Engineer: The target is a 2Fe-2S ferredoxin-type domain-containing protein from Gammaproteobacteria. Its site spans a cysteine-rich loop and a neighbouring helical stretch, and our binder is an antibody Fv.

Target: MITITFIDHGNHATDVEAEVGTSLMQAAANNAIDGIVAECGGCCSCATCRCYLDEEWVSKVAPAEGMEKAMLECEEDERPHARLSCQVTLTENMNGMTVYLPENQY

Starting design: VH: EVKLEESGGGLVQPGGSMKLSCAASGFNIDGMDMDWVRQSPEKGLEWVAEIGPEVNNFATNYAESVKGRFTISRDDSRSVVYLQMNNLKPEDTGIYYCTGMGGEYWGQGTTLTVSS VL: DIVLTQSPASLAVSLGQRATISCRASESLIKRSVSALNWFQQKAGQPPKFLIYAGTRLMSGVPARFSGSGSGTDFSLIIHPVEEDDTAVYFCQQWYKLPITFGGGTKLEIK

Modelled complex:
């Protein structure tokens, strides 16, 4: 078990406990974290699990590549350290990681 | 190790039904769109269906040629994607592949033959 | 539906030479700064293998002798130098909008 801190768009922090080997998206879903929005237009251009890693933690996470990277670049969002949370597998060295949630998708 | 493995193909008569399964291992499919793509000598590669994740209310999309006859579904707790195929036609014959992440992940395929 | 037209349907190339495979889309595939076109390699008896994403970007583990070029509607897959292991059928695929569509394929043979 590790602890992940989600920070919503209003700067409210929520700490969750998550099992190593699960995805960051699953950790958020299991703890009813509201900032992961379910709107997707199909064609693999989905923003439903978009999140942003705190700069201090980027080196602890394998970088986005392949289709994840392409999908992230298709959006109108140029904020740094963006990831699809379903693509981040939790490891022990991520204990205490801070993750920022996107602003309103509407 | 990432792996997709399809099963359930075989020989079926026109008008019949078949259900395909795609088992995922070595990665989490919970946040991914998952797709079925088929291949035949006559038509090449042809996208069949897509199902979104739970956060997208399992939104589905179908190729026009299969709408009303095929149903894609998923069970994320078991990491499995299904394709229920009804009222099968000879033109549905082909190798059916399960794919994830826009084709970054492909299974080995399962063969469906629709013939009298 | 977006039609992807590949040319040639087949080609034979000598070892060490350049192979160029064309893919033309019936409409522009640009989403923001990304061309929504991928390239796949399929060897006999195997599923397709992902080579190039977003028109020009090489998948991890794919040899550098593969490259993609083009944007919008006109795309090319380039293999240089061609090796024996490159005998396969090559497909382009668009993910700009549903339905997802594929090119008809180009068979590459090493002569």
């Amino acid at each position: 078990m590790i602890t992940i801190t989600f920070i919503d768009h209003g700067n409210h922090a929520t700490d969750v406990e998550a099992e190593v080997g699960t995805s960051l998206m699953q950790a958020a879903a299991n703890n009813a974290i509201d900032g992961i929005v379910a709107e997707c237009g199909g064609c693999c251009s989905c923003a439903t699990c978009r999140c942003y890693l705190d700069e201090e933690w980027v080196s602890k996470v394998a970088p986005a590549e392949g289709m994840e990277k392409a999908m992230l670049e298709c959006e109108e969002d140029e904020r740094p350290h963006a990831r699809l949370s379903c693509q981040v597998t939790l490891t022990e060295n991520m204990n205490g990681m801070t993750v920022y949630l996107p602003e309103n998708q509407y | 190790e990432v792996k997709l493995e399809e099963s359930g193909g075989g020989l079926v008569q026109p008008g019949g039904s078949m259900k395909l399964s795609c088992a995922a291992s070595g990665f989490n499919i919970d946040g991914m769109d998952m797709d079925w793509v088929r291949q035949s000598p006559e038509k090449g590669l042809e996208w069949v269906a897509e199902i979104g994740p739970e956060v997208n209310n399992f939104a589905t999309n179908y190729a026009e040629s299969v709408k009303g006859r095929f149903t894609i579904s998923r069970d994320d707790s078991r990491s499995v994607v299904y394709l229920q195929m009804n009222n099968l036609k000879p033109e549905d014959t082909g190798i059916y592949y399960c794919t994830g992440m826009g084709g970054e992940y492909w299974g080995q395929g399962t063969t469906l033959t629709v013939s009298s | 539906d977006i039609v992807l037209t590949q040319s040639p349907a087949s080609l034979a190339v000598s070892l060490g030479q350049r192979a160029t495979i064309s893919c033309r889309a019936s409409e522009s595939l640009i989403k923001r700064s990304v061309s929504a076109l991928n390239w796949f390699q399929q060897k006999a008896g195997q599923p397709p293998k992902f080579l190039i994403y977003a028109g020009t970007r090489l998948m991890s583990g794919v040899p550098a002798r593969f490259s993609g070029s083009g944007s919008g509607t006109d795309f090319s897959l380039i293999i240089h130098p061609v090796e024996e292991d490159d005998t396969a059928v090559y497909f382009c695929q668009q993910w700009y909008k549903l339905p997802i569509t594929f090119g008809g394929g180009t068979k590459l043979e090493i002569k």

Analyst: All structures and outcomes here are computed, not measured. Numbering is sequential along each chain, without an antibody scheme.

Engineer: What happens with heavy-chain D30Y and light-chain Y53V+S60T+Y96L?

Analyst: Predicted affinity is lower. Heavy-chain Tyr30 gains a hydrogen bond to target Gln26, but light-chain framework position 53 shifts from target Gly66 to Met67. Light-chain Lys31 and Arg32 also lose their packing against target Cys74, which may outweigh the gain.

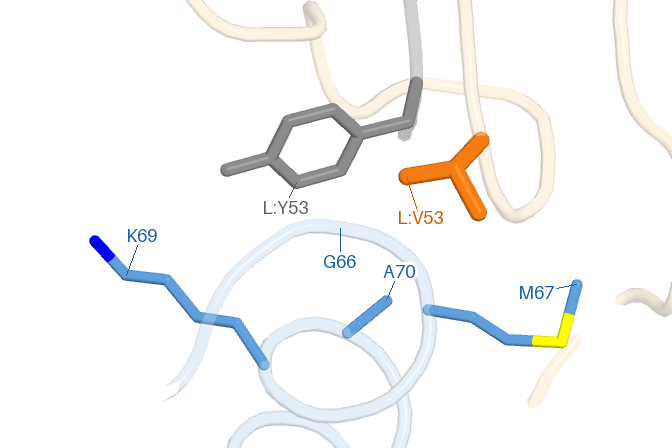
Light-chain Y53V is shown with the old side chain gray, the new one orange, and target Gly66, Met67 and Ala70 blue. The close-ups each come from a single predicted structure, whose polar contacts are dashed; the text follows the consensus of the predictions, so the two can differ.

Engineer: And heavy-chain E50Q with light-chain S33N+Y53R+W95Y?

Analyst: A large predicted loss. Light-chain Trp95, in CDR-L3, normally rests against target Met67, Ala70 and Cys74. A smaller ring might cover them poorly, but this variant cannot be placed reliably.

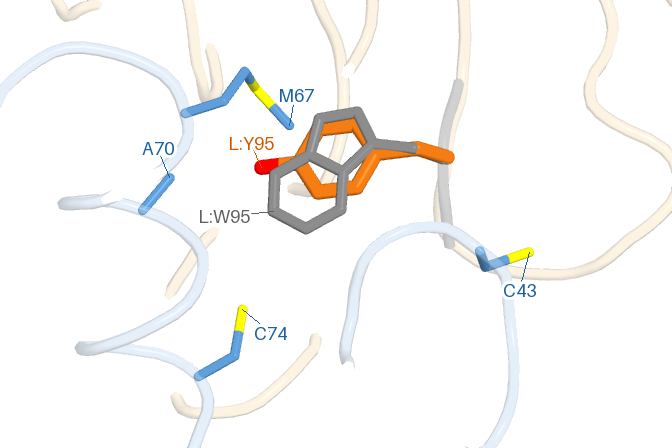
Light-chain W95Y is overlaid on the earlier pose beside target Met67, Ala70 and Cys74.

Engineer: What about heavy-chain M32I alone?

Analyst: It is predicted to be harmless, with no gain, so the baseline stays. Both hydrophobic side chains at this CDR-H1 position merely graze the target near Gln87.

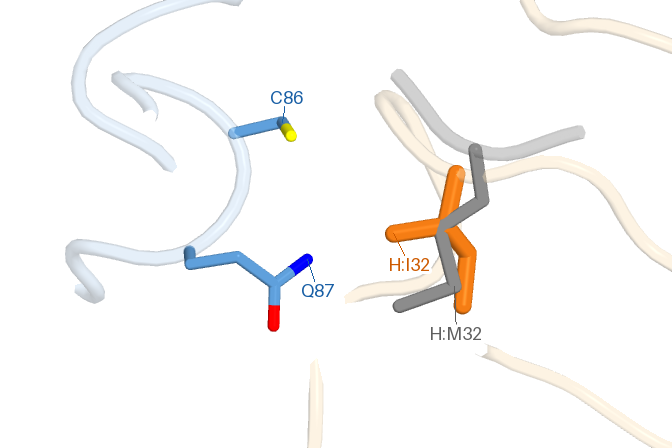
Heavy-chain M32I appears beside target Cys86 and Gln87.

Engineer: How does heavy-chain N56F with light-chain N38D+Y53R+K97R fare?

Analyst: Predicted affinity is much lower. In the baseline, heavy-chain Asn56 in CDR-H2 hydrogen-bonds to the backbone of target Cys40. Phenylalanine could crowd that loop, though without a trustworthy pose the cause stays open.

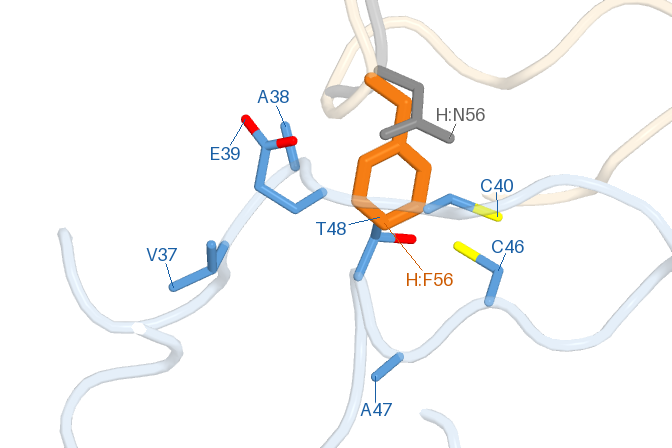
Heavy-chain N56F is overlaid on the earlier pose near target Ala38, Cys40 and Thr48.

Engineer: And heavy-chain N28T+N56T with light-chain K31R+Y53F?

Analyst: That is predicted to be harmful. All the original residues touch the target, with heavy-chain Asn28 and Asn56 hydrogen-bonding to target Ser23 and Cys40. The new contacts are too uncertain to interpret.

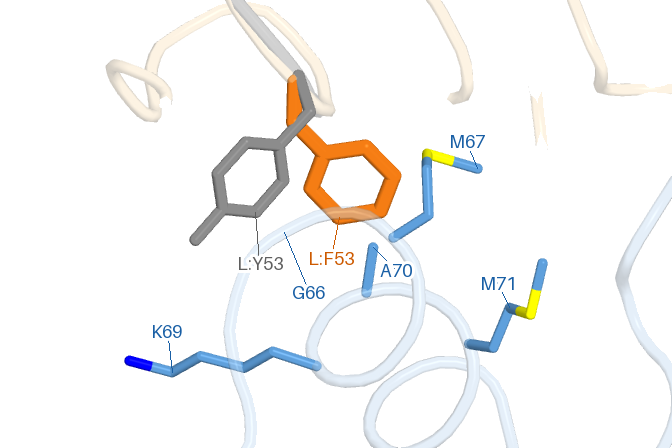
Light-chain Y53F is overlaid on the earlier pose near target Gly66, Lys69 and Ala70.

Engineer: What of heavy-chain N28Q+D30E+N56A with light-chain M59Y?

Analyst: The modelled interface improves, and this becomes the baseline. The longer heavy-chain Glu30 reaches target Met25 from CDR-H1, while heavy-chain Ala56 still meets target Cys40. Yet both asparagine hydrogen bonds disappear, and light-chain position 59 leaves target Gly66, so the contacts explain little of the gain.

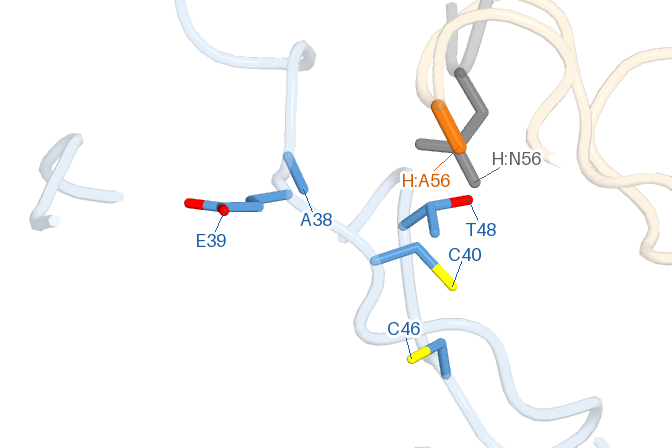
Heavy-chain N56A is shown with target Ala38, Cys40 and Thr48.

Engineer: How about light-chain R57Y+Y59Q+W95V?

Analyst: A large predicted loss, with no dependable pose. Tyrosine cannot keep the salt bridge from light-chain Arg57 to target Glu73, and valine is probably too small to span target Cys44, Met67, Ala70 and Cys74 as tryptophan does.

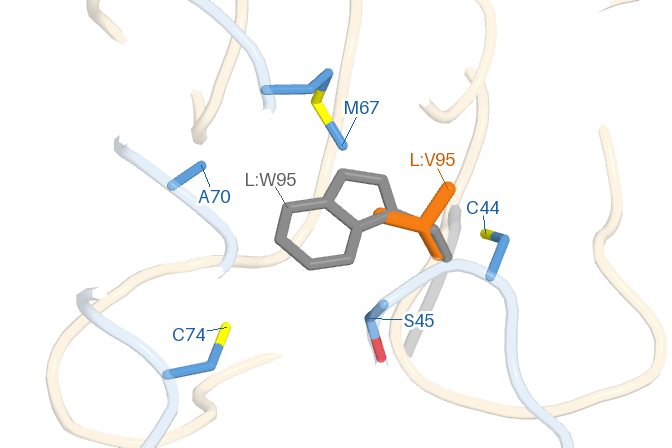
Light-chain W95V is overlaid on the earlier pose beside target Cys44, Met67 and Cys74.

Engineer: And light-chain R57D by itself?

Analyst: Predicted affinity is higher, and the mutation joins the baseline. In CDR-L2, it replaces the salt bridge to target Glu73 with neighbouring negative charges, which ordinarily repel. The contacts do not explain this, but the bridge appears dispensable.

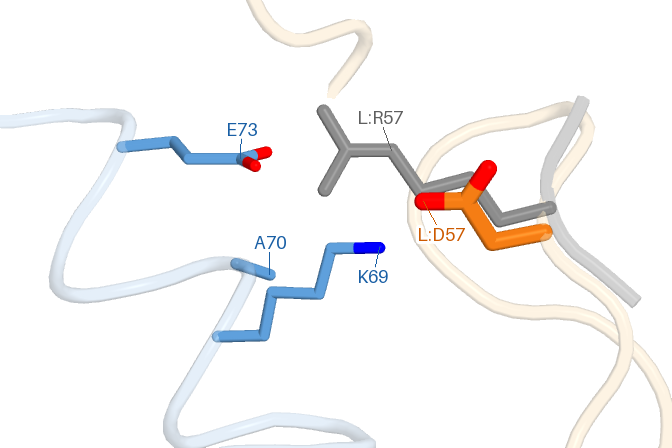
Light-chain R57D appears with target Lys69, Ala70 and Glu73.

Engineer: What does heavy-chain E30K with light-chain N38Q+W95R do?

Analyst: It is predicted to be very harmful. Heavy-chain Glu30 and light-chain Asn38 only brush the target in the baseline. Putting a charge where light-chain Trp95 covers a nonpolar patch is a plausible cause, but the variant's placement is uncertain.

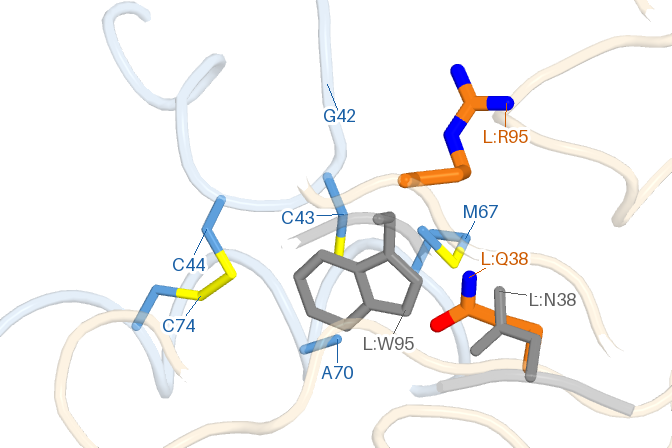
Light-chain N38Q+W95R is shown near target Cys44, Met67, Ala70 and Cys74.

Engineer: And heavy-chain E30L+V55I with light-chain W95M+L98M?

Analyst: The modelled interface deteriorates sharply. Heavy-chain Leu30 meets target Gln26, heavy-chain Ile55 adds target Met25 and Ile36, and light-chain Met98 adds target Gly41. Light-chain Met95 makes a backbone hydrogen bond with target Cys44 but gives up Ala70 and Cys74. Extra contacts seemingly cannot replace the broad indole ring.

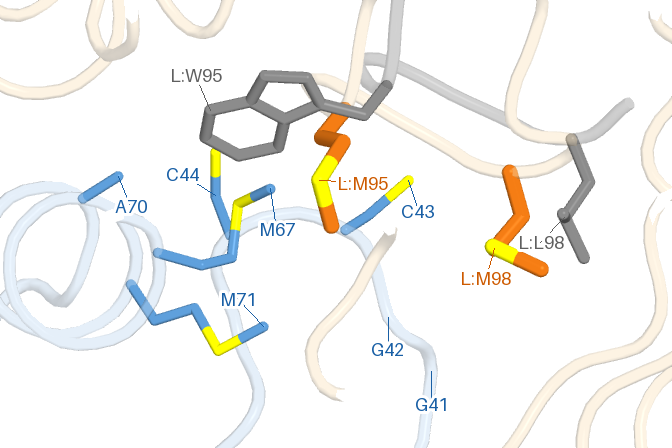
Light-chain W95M+L98M appears with target Gly41, Cys43, Cys44 and Met67.

Engineer: What about heavy-chain D33N?

Analyst: Predicted affinity is about level, and the baseline stays. The neutral amide in CDR-H1 settles against target Cys44, which aspartate only skims, while light-chain Arg32 loses packing with target Glu75. These effects may cancel.

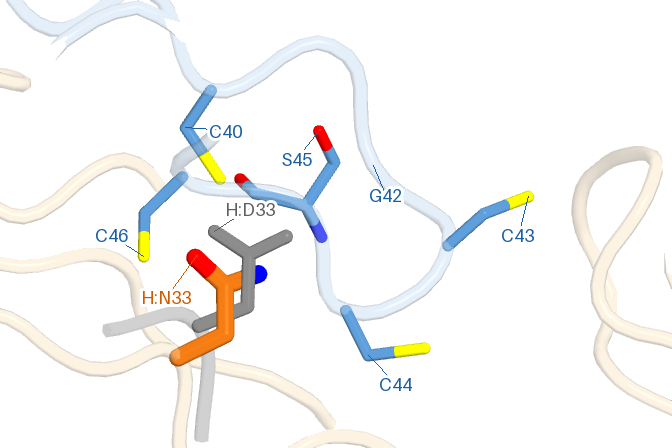
Heavy-chain D33N is shown beside target Cys43, Cys44 and Ser45.

Engineer: How does light-chain K31N+S60N+Y96N+L98D compare?

Analyst: A predicted loss. Light-chain positions 31 and 60 keep their contacts, but 96 and 98 in CDR-L3 let go of target Cys43. Charged aspartate probably suits that cysteine less well than leucine does.

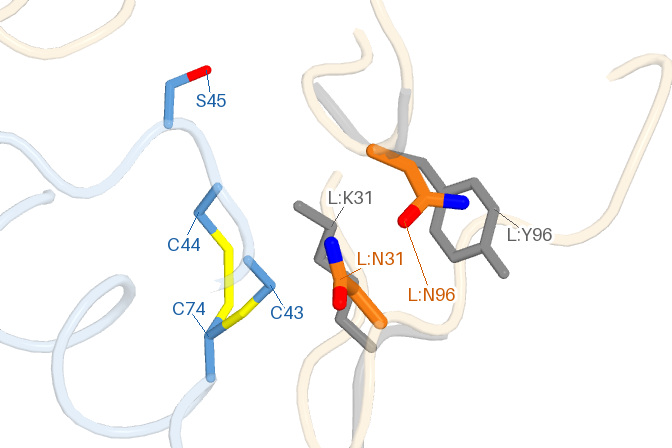
Light-chain K31N+Y96N appears near target Cys43, Cys44 and Cys74.

Engineer: And heavy-chain P53R?

Analyst: It is predicted to be harmful. The CDR-H2 proline hardly reaches target Thr48, whereas arginine hydrogen-bonds to it and to the Cys46 backbone. However, heavy-chain Met101 loses its packing against target Glu68. Arginine may shift the fit, or the loop may need proline's rigidity.

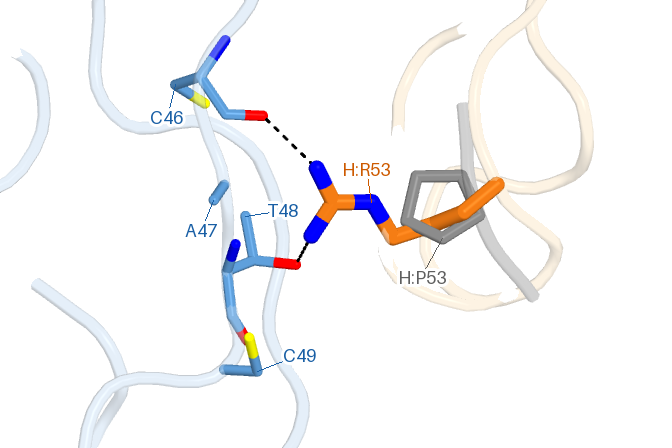
Heavy-chain P53R is shown with target Cys46, Ala47 and Thr48.

Engineer: What follows from heavy-chain E50L with light-chain Y53G+A54I?

Analyst: Predicted affinity is far lower. Heavy-chain Glu50 and light-chain Tyr53 hydrogen-bond to the target backbone at Cys43 and Gly66 respectively, and both bonds vanish. Light-chain Ile54 rests on target Ala70 and light-chain Asp57 gains a salt bridge to target Lys69, apparently too little to compensate.

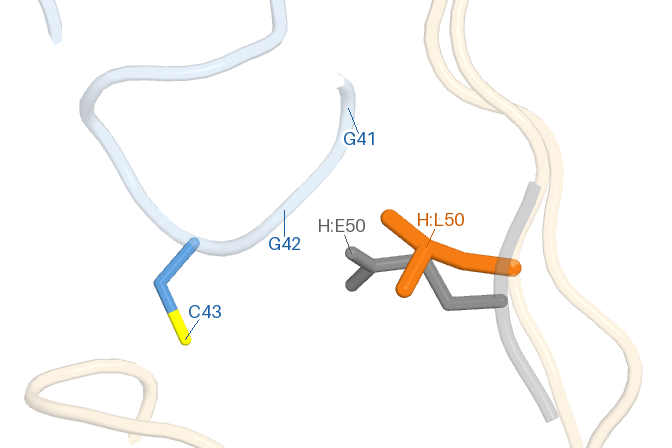
Heavy-chain E50L appears beside target Gly41, Gly42 and Cys43.

Engineer: And heavy-chain V55I with light-chain S33D+N38S+D57T?

Analyst: The modelled interface deteriorates. Heavy-chain Ile55 in CDR-H2 adds contact with target Ile36 and Val37, and light-chain Thr57 removes the like charge near target Glu73. Both look favorable, leaving the result unexplained, though light-chain Asp33 loses serine's faint contact with that glutamate, perhaps through repulsion.

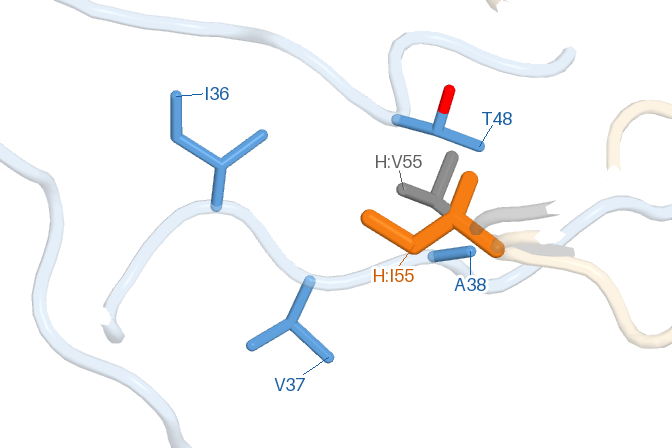
Heavy-chain V55I is shown with target Ile36, Val37, Ala38 and Thr48.

Engineer: What does heavy-chain M32I do on this baseline?

Analyst: Predicted affinity is essentially unchanged, so methionine stays. Isoleucine trades glancing contacts with target Cys86 and Gln87 for packing against Ala47, suggesting either side chain fits.

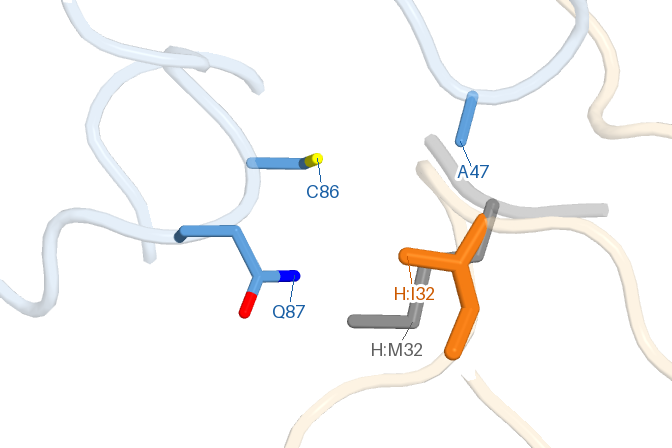
Heavy-chain M32I appears with target Ala47, Cys86 and Gln87.

Engineer: And heavy-chain G103L with light-chain R32F+V34I?

Analyst: A predicted gain, and the mutations are kept. In CDR-L1, light-chain Phe32 lies along target Cys74, Glu75 and Glu76 as arginine does, without its hydrogen bond to the Glu75 backbone. Light-chain Ile34 retains target Glu73 and Cys74, while heavy-chain position 103 in CDR-H3 has no lasting target contact either way. Better nonpolar coverage around target Cys74 may help, but no single mutation can take the credit.

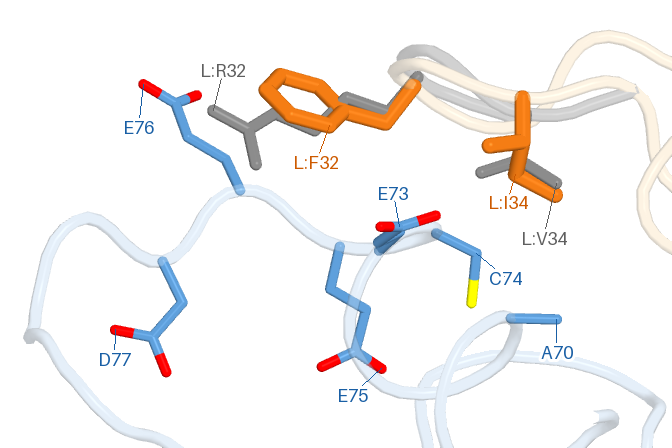
Light-chain R32F+V34I is shown beside target Glu73, Cys74, Glu75 and Glu76.

Engineer: Which design is best overall?

Analyst: That variant, carrying heavy-chain N28Q+D30E+N56A+G103L and light-chain R32F+V34I+R57D+M59Y. Its predicted affinity is much higher than the starting design's, with moderate confidence in the modelled interface.

Final design: VH: EVKLEESGGGLVQPGGSMKLSCAASGFQIEGMDMDWVRQSPEKGLEWVAEIGPEVANFATNYAESVKGRFTISRDDSRSVVYLQMNNLKPEDTGIYYCTGMGLEYWGQGTTLTVSS VL: DIVLTQSPASLAVSLGQRATISCRASESLIKFSISALNWFQQKAGQPPKFLIYAGTDLYSGVPARFSGSGSGTDFSLIIHPVEEDDTAVYFCQQWYKLPITFGGGTKLEIK

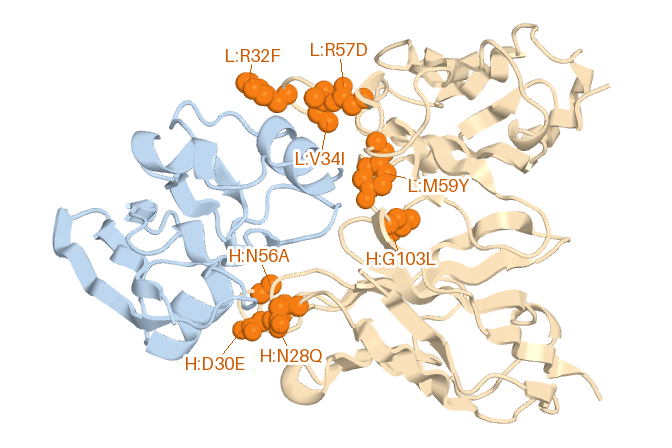
The whole final complex shows the target in pale blue and the binder in pale orange, with side chains that differ from the start as orange spheres.

Engineer: So what does this target want from a binder?

Analyst: The predictions favor large nonpolar side chains over target Met67, Ala70, Met71 and Cys74, supplied by light-chain Trp95 and Phe50 and heavy-chain Met101. Hydrophobic light-chain Phe32 and Ile34 extend the cover around target Cys74, and light-chain Leu98 covers target Cys43. Polar side chains reach the target backbone: light-chain Tyr53 bonds to target Gly66, heavy-chain Glu104 to target Met67, and heavy-chain Asp33 to target Cys46. Aspartate is favored over arginine at light-chain position 57, despite the acidic neighbour.

They disfavor arginine at heavy-chain position 53. Every variant replacing light-chain Trp95, Tyr53 or Leu98, or heavy-chain Glu50 or Val55, also brings a predicted loss, though always alongside other mutations. Overall, they favor preserving the aromatic and hydrophobic cover over simply adding hydrogen bonds or salt bridges.